The starting design is a 118-residue nanobody that sits against the strands and neighboring loops of a bacterial cupin, using all three of its binding loops (CDRs). All structures and outcomes here are predictions, with no measured affinities behind them.

Target sequence: MDTTTVVPAVPSVPSVAFLADAATADLPPASPKPTSTTGQQETTRTLWQSPDGLAEVGVWECDPGHFTATRDGYDEFCQVLAGSATIRTEGGEAVELRPGSTLAMPAGWRGTWEVHETLRKVYVLRTHKAGA

Starting nanobody: EVQLVESGGGLVQPGGSLRLSCTASGMIIRLRFMGWYRQAPGNQRELAATIFSGGVTDYADSVKGRFTISRDKNTVYLQMNSLKPEDTAVYYCHLNSFPPSNEVIDYWGQGTQVTVSS

Here is the predicted structure of the unmutated complex.
Amino acid sequence: MDTTTVVPAVPSVPSVAFLADAATADLPPASPKPTSTTGQQETTRTLWQSPDGLAEVGVWECDPGHFTATRDGYDEFCQVLAGSATIRTEGGEAVELRPGSTLAMPAGWRGTWEVHETLRKVYVLRTHKAGA
Amino acid sequence: EVQLVESGGGLVQPGGSLRLSCTASGMIIRLRFMGWYRQAPGNQRELAATIFSGGVTDYADSVKGRFTISRDKNTVYLQMNSLKPEDTAVYYCHLNSFPPSNEVIDYWGQGTQVTVSS
Repeated sequence: MDTTTVVPAVPSVPSVAFLADAATADLPPASPKPTSTTGQQETTRTLWQSPDGLAEVGVWECDPGHFTATRDGYDEFCQVLAGSATIRTEGGEAVELRPGSTLAMPAGWRGTWEVHETLRKVYVLRTHKAGA
Repeated sequence: EVQLVESGGGLVQPGGSLRLSCTASGMIIRLRFMGWYRQAPGNQRELAATIFSGGVTDYADSVKGRFTISRDKNTVYLQMNSLKPEDTAVYYCHLNSFPPSNEVIDYWGQGTQVTVSS
């Protein structure tokens, strides 16, 4: 007679948040990007938020064009999954982004993005706990 | 469009208490935090208290131990105890969120007056 081994429940261990293929995942309907100067559309799908609400992981996509950006009070780490863009730090150098490019925009960063081909990236946002 | 409606302000004697509330209506996506700022006449608006979407709180040093922020869904509260004349200000409800982009948007209420005087 075969006996089934019962695996103990592990109620306090959090589950993995998982997305098998971020490069091809469906994203919500796009909407106008407020900081775009060329009428770009963008969309974001959140994969995970930390329990304290200070961190988020997700996937973002934006069509070609130009927009301005800031990171006031939070960092963004991201890796490009598809597309291409030029990112220019205010008062600094430009870098070219392509699939595989990985970057960090630390809190206080500001600059511009020129998206050449529909850009998709996986990102991590980290909010600094500090008075505004 | 997100709208914030504050209530609970008024006139109170030093040492007294007030409880502010603020309800957010409209579509809120990717909420980061809600909180309270205050502005005395002639001063810039300054942070008093913040509550992050996960429940972590942060306070300005000037109110720590006297003010308590809490949140129930889209309503944030500020319990203000041991009020001092220097707490006199307009208190603004604040909501910070990510829109569909990774750029933050700040929403502000119209403000509620708190006056602490003998």

Numbering is sequential along each chain and follows no antibody scheme. In CDR1, Arg30 and Arg32 reach target Glu56 and Thr127, respectively. CDR2 lies against target Asp52, Leu54 and Lys129, while CDR3 covers a patch around target Tyr74, Tyr123 and Leu125. Each design mutates the template, meaning the best nanobody so far, and is compared with it.

What does Phe33→Leu do at a CDR1 position that has no stable contact with the target?

Result: Predicted affinity falls, and no reliable binding pose emerges. Direct contacts do not explain the loss.

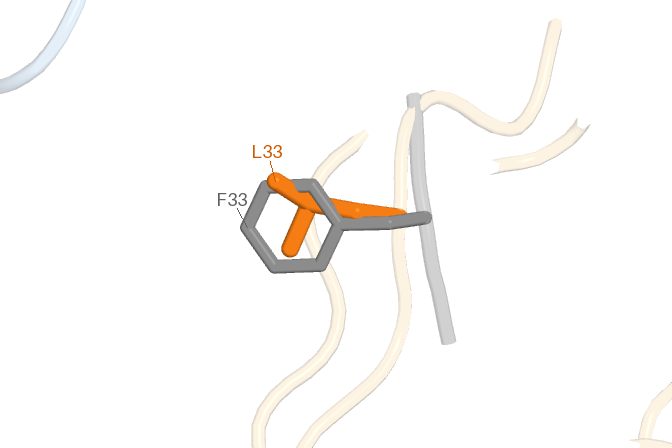
Phe33→Leu, with the old side chain gray and the new one orange; target residues, blue in close-ups, are too distant to appear here. Here and below, any dashes link polar atoms that lie close in one sampled model; the description keeps to bonds found in a majority of the models.

How does Asp58→Ser + Val104→Thr fare? Asp58 in CDR2 hydrogen-bonds to the backbone of target Gly131, and Val104 in CDR3 rests on target Tyr74.

Result: The pair is computed to be favorable and enters the template. Ser58 grazes target Lys129, while Thr104, shaped like valine but bearing a hydroxyl, keeps the Tyr74 contact. Neither mutation can be credited alone.

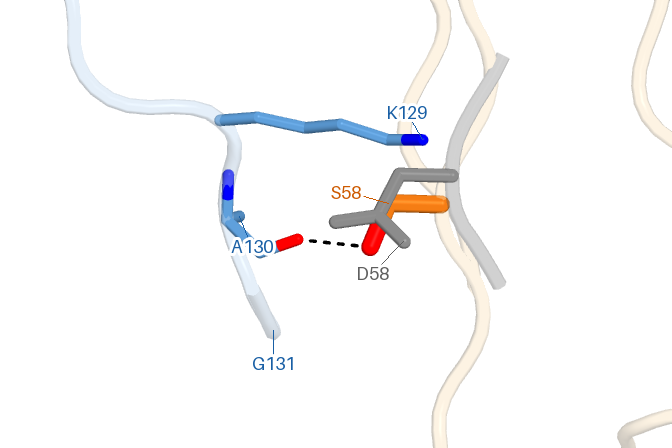
Asp58→Ser beside target Lys129, Ala130 and Gly131.

Gly54 in CDR2 shares a backbone-to-backbone hydrogen bond with target Asp52. What follows from Gly54→Leu?

Result: Predicted affinity falls sharply, and the nanobody cannot be placed with confidence. Such a close backbone approach may depend on glycine's small size or flexibility.

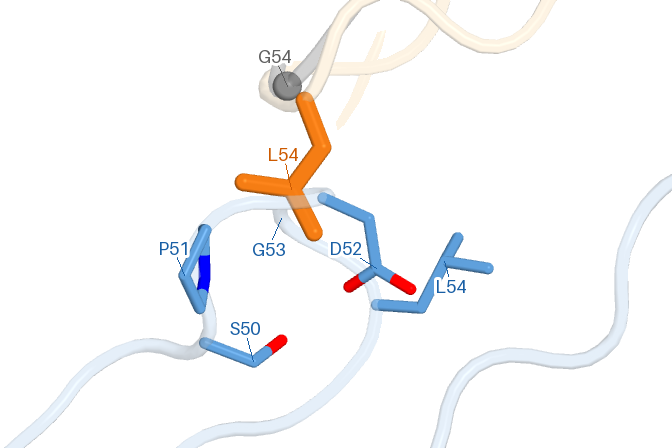
Gly54→Leu laid onto the template's pose, near target Pro51, Asp52 and Gly53.

What is the effect of Arg32→Lys + Ser58→Ala? Arg32 lies against target Tyr74 and Thr127 and hydrogen-bonds to the latter, while Ser58 brushes target Lys129.

Result: This design is computed to be unfavorable. Lys32 still touches Thr127 but lacks the hydrogen bond and the Tyr74 contact, and Ala58 makes no lasting contact. Lysine may be a poor substitute for arginine's broad, flat head, though either mutation could contribute.

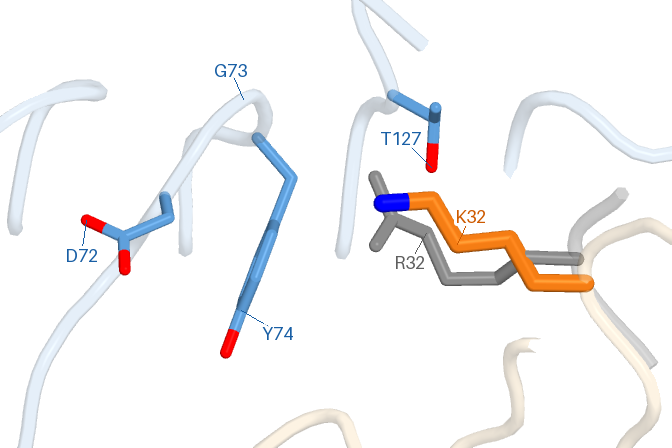
Arg32→Lys with target Asp72, Tyr74 and Thr127.

Arg32 and Thr104 both touch target Tyr74, and Arg32 also bonds to target Thr127. What happens with Arg32→Phe + Thr104→Trp?

Result: There is a large fall in predicted affinity, with no dependable pose. The two rings may crowd Tyr74, and phenylalanine cannot supply arginine's hydrogen bond.

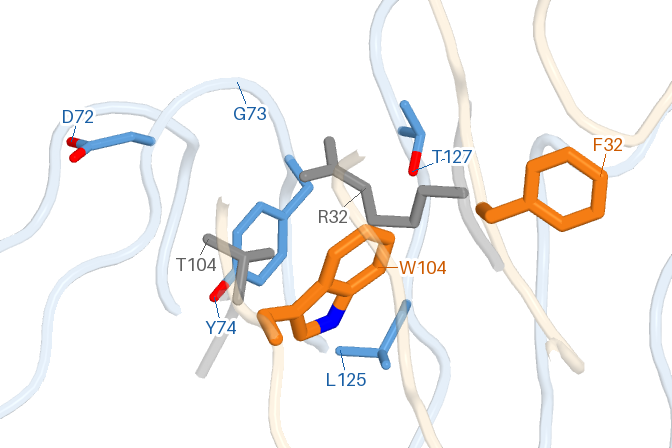
Arg32→Phe + Thr104→Trp laid onto the template's pose, near target Tyr74, Leu125 and Thr127.

How does Arg30→Gly + Phe52→Tyr compare? Arg30 forms a salt bridge with target Glu56 and a hydrogen bond with target Tyr123; Phe52 in CDR2 nestles against target Leu54, Thr127 and Lys129.

Result: The pair is computed to be strongly unfavorable, and its placement is uncertain. Losing the salt bridge is a plausible cause, but the added hydroxyl at position 52 may also matter.

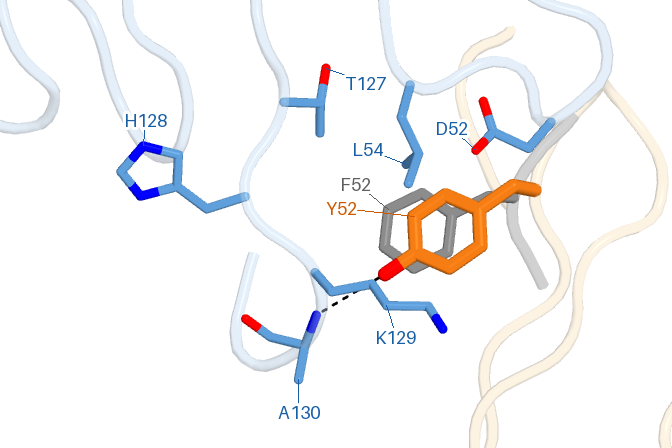
Phe52→Tyr among target Leu54, Thr127 and Lys129.

What comes of Ser58→Asp + Pro100→Lys + Asn102→Pro? Ser58 grazes target Lys129. In CDR3, Pro100 skims target Ser31, Glu42, Thr43 and Thr44, while Asn102 hydrogen-bonds to target Glu76 and, through its backbone, Tyr74, and touches Tyr123 and Leu125.

Result: Predicted affinity falls steeply. With no trustworthy pose, contacts cannot show which mutation or combination is responsible.

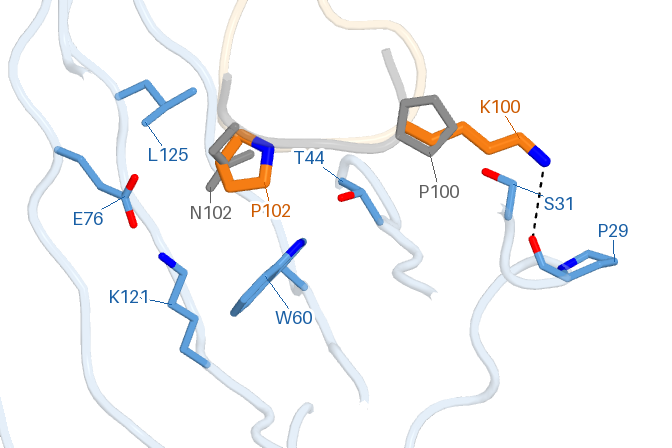
Pro100→Lys + Asn102→Pro near target Ser31, Thr44, Trp60 and Glu76.

In CDR2, Gly54 bonds to the backbone of target Asp52, and Val56 leans on target Lys129. What does Gly54→Phe + Val56→Trp do?

Result: It is computed to be highly unfavorable and yields no clear pose. As with leucine, bulk at position 54 may obstruct the backbone contact, although Trp56 could share the blame.

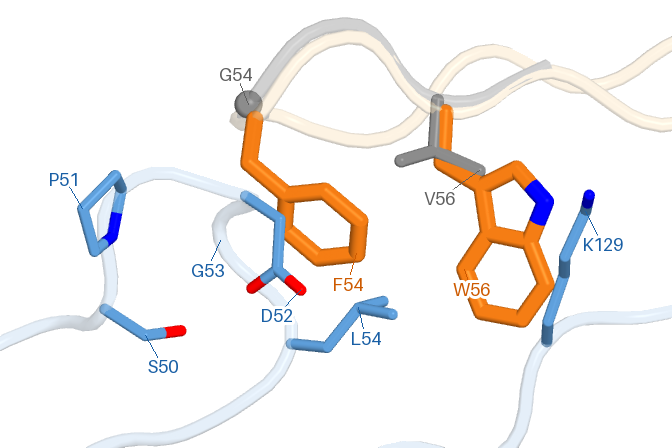
Gly54→Phe + Val56→Trp laid onto the template's pose, near target Asp52, Leu54 and Lys129.

What about Arg30→Leu + Gly55→Pro + Ser58→Lys? Arg30 engages target Glu56 and Tyr123, while Gly55 and Ser58 in CDR2 lightly touch target Asp52 and Lys129, respectively.

Result: Predicted affinity falls far below the template's, leaving the pose unresolved. A lost salt bridge, a stiffened CDR2 and repulsion from Lys129 are all possible causes.

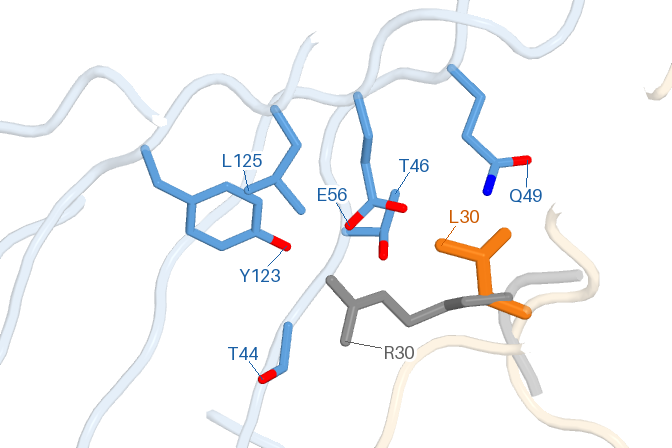
Arg30→Leu laid onto the template's pose, near target Thr44, Glu56 and Tyr123.

How does the interface respond to Gly54→Pro + Phe98→Lys? Gly54 bonds to target Asp52, and Phe98 in CDR3 sits against target Tyr74 and Leu125.

Result: The change is computed to be unfavorable. Pro54, which has no backbone NH, loses the Asp52 bond. Lys98 leaves Tyr74, forms a salt bridge with target Glu56 and touches Tyr123 and Leu125. Elsewhere, binder Arg30, Phe33 and Leu47 gain contacts, but Arg32 and Phe52 lose their packing against target Thr127. The interface appears to shift, with the gains failing to offset the losses.

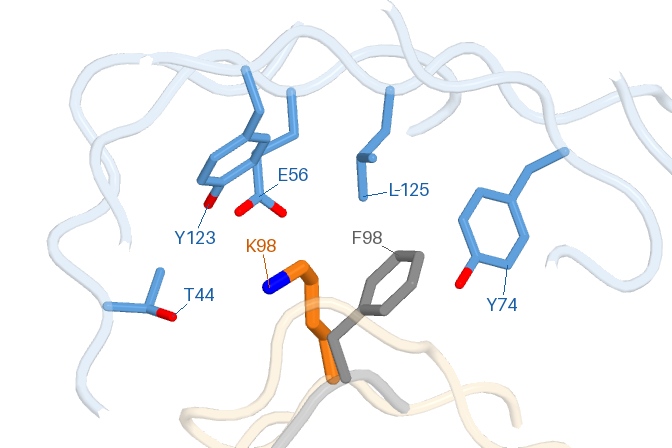
Phe98→Lys with target Glu56, Tyr74, Tyr123 and Leu125.

What happens when Arg30→Lys alone replaces the partner of target Glu56 and Tyr123?

Result: Predicted affinity falls sharply, and no convincing pose is found. Positive charge seems insufficient; arginine's reach and forked head may be needed to engage both residues.

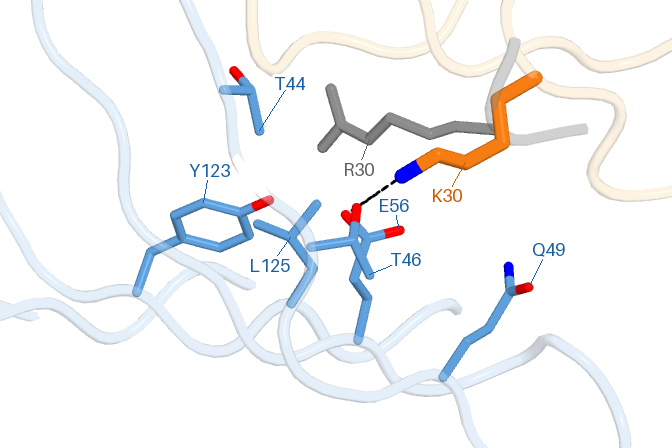
Arg30→Lys near target Glu56 and Tyr123.

Arg32 contacts target Tyr74 and hydrogen-bonds to target Thr127. How does Arg32→Ile fare?

Result: The mutation is computed to be strongly unfavorable, with no settled placement. Like the lysine and phenylalanine designs, this suggests that the site prefers arginine's combination of length and hydrogen bonding.

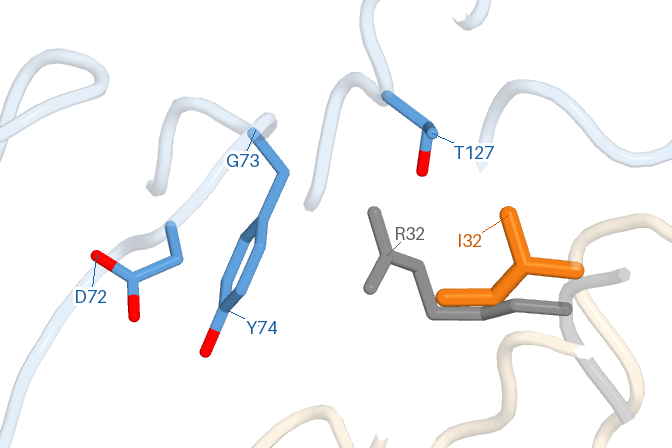
Arg32→Ile near target Asp72, Tyr74 and Thr127.

What does Phe33→Leu do in the template carrying Ser58 and Thr104, where Phe33 has no stable target contact?

Result: Predicted affinity rises, and Leu33 joins the template. It makes no steady contact either. Binder Glu103 gains a salt bridge with target Lys33, though it nears the like-charged Glu42 and loses its bond to the Thr70 backbone; binder Arg32 leaves target Tyr74. The effect is probably indirect and context-dependent, since the same mutation lowers predicted affinity in the starting design.

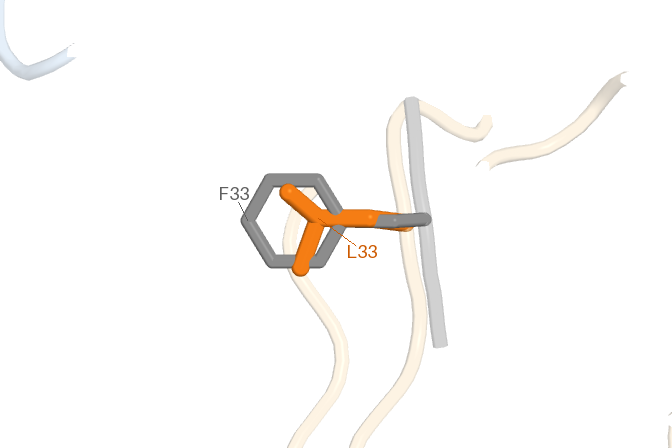
Phe33→Leu, with no target residue near enough to draw.

What follows from Pro100→Lys + Asn102→Pro in this template? Pro100 skims target Ser31, Glu42 and Thr44; Asn102 bonds to target Tyr74 and Glu76 and touches Tyr123 and Leu125.

Result: Predicted affinity falls by a wide margin. The Lys100 backbone bonds to Thr44. Pro102 keeps the Tyr74 bond and rests against target Trp60, Glu76, Tyr123 and Leu125, without the Glu76 hydrogen bond. Binder Ser101 loses its bonds to target Lys33 and Glu42, and binder Asp106 approaches the like-charged target Asp72. These changes elsewhere in CDR3 may account for the cost.

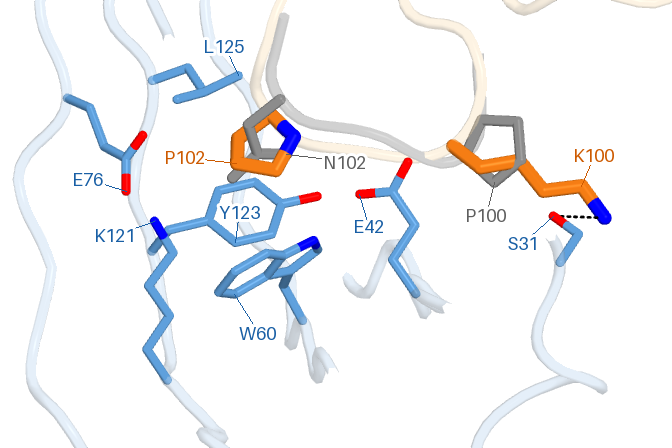
Pro100→Lys + Asn102→Pro with target Ser31, Glu42, Trp60 and Glu76.

How does Pro99→Asp + Pro100→Lys + Asn102→Pro compare with the same template? Pro99 in CDR3 has no stable target contact, and Pro100 and Asn102 start with the contacts just described.

Result: The combination is computed to be favorable and becomes the template. Lys100 hydrogen-bonds to target Ser31 and, through its backbone, Thr44. Pro102 meets target Trp60 and keeps the Tyr74 bond. Binder Ser101 retains its bonds, and binder Glu103 gains packing against target Arg71. Asp99 is the only difference from the previous design, yet it makes no steady target contact, so it probably helps the loop accommodate the other two mutations.

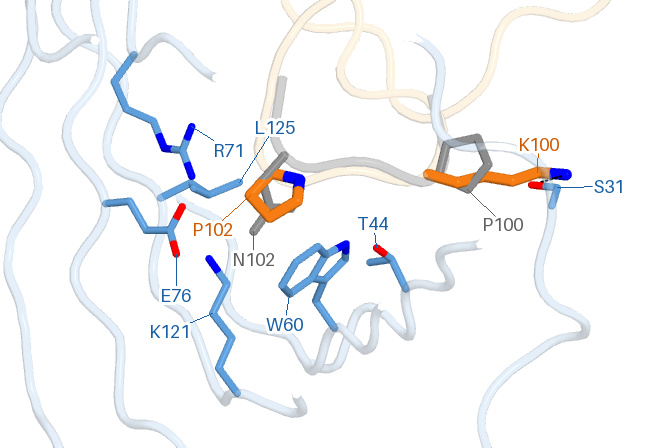
Pro100→Lys + Asn102→Pro with target Ser31, Thr44, Trp60 and Arg71.

This last design is the best overall, carrying Phe33→Leu + Asp58→Ser + Pro99→Asp + Pro100→Lys + Asn102→Pro + Val104→Thr. Its predicted affinity is far above the starting design's, and its interface is modelled with moderate confidence.

Final nanobody: EVQLVESGGGLVQPGGSLRLSCTASGMIIRLRLMGWYRQAPGNQRELAATIFSGGVTSYADSVKGRFTISRDKNTVYLQMNSLKPEDTAVYYCHLNSFDKSPETIDYWGQGTQVTVSS

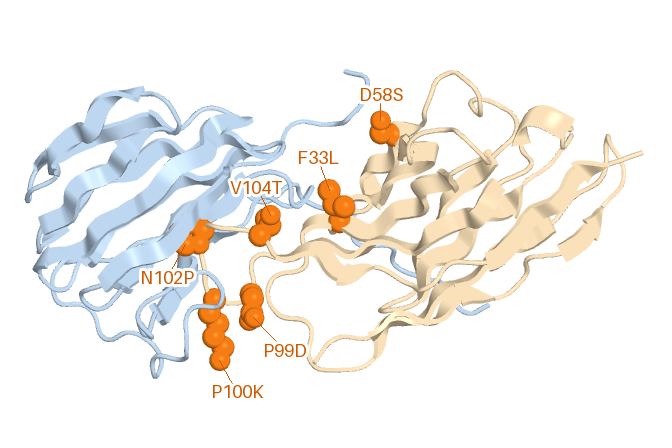
The final complex, with the target pale blue, the nanobody pale orange and side chains that differ from the start as orange spheres.

Against this cupin, the predictions favor a binder with arginine at position 30 for target Glu56 and Tyr123, arginine at 32 for target Thr127, and glycine at 54 for the backbone of target Asp52. The best design also keeps aromatic packing, with Phe52 against target Leu54, Thr127 and Lys129, and Phe98 against target Tyr74 and Leu125. Its Ser101 and Glu103 supply polar partners for target Lys33, Glu42 and Arg71.

The small hydroxyl side chains of binder Ser58 and Thr104 are favored as a pair, Leu33 once that pair is present, and Lys100 with Pro102 only alongside Asp99. The predictions argue against replacing either arginine, even with lysine, and against bulk or proline at position 54. Tryptophan at 56 or 104 and lysine at 98 also warrant caution, though each appears only together with another mutation.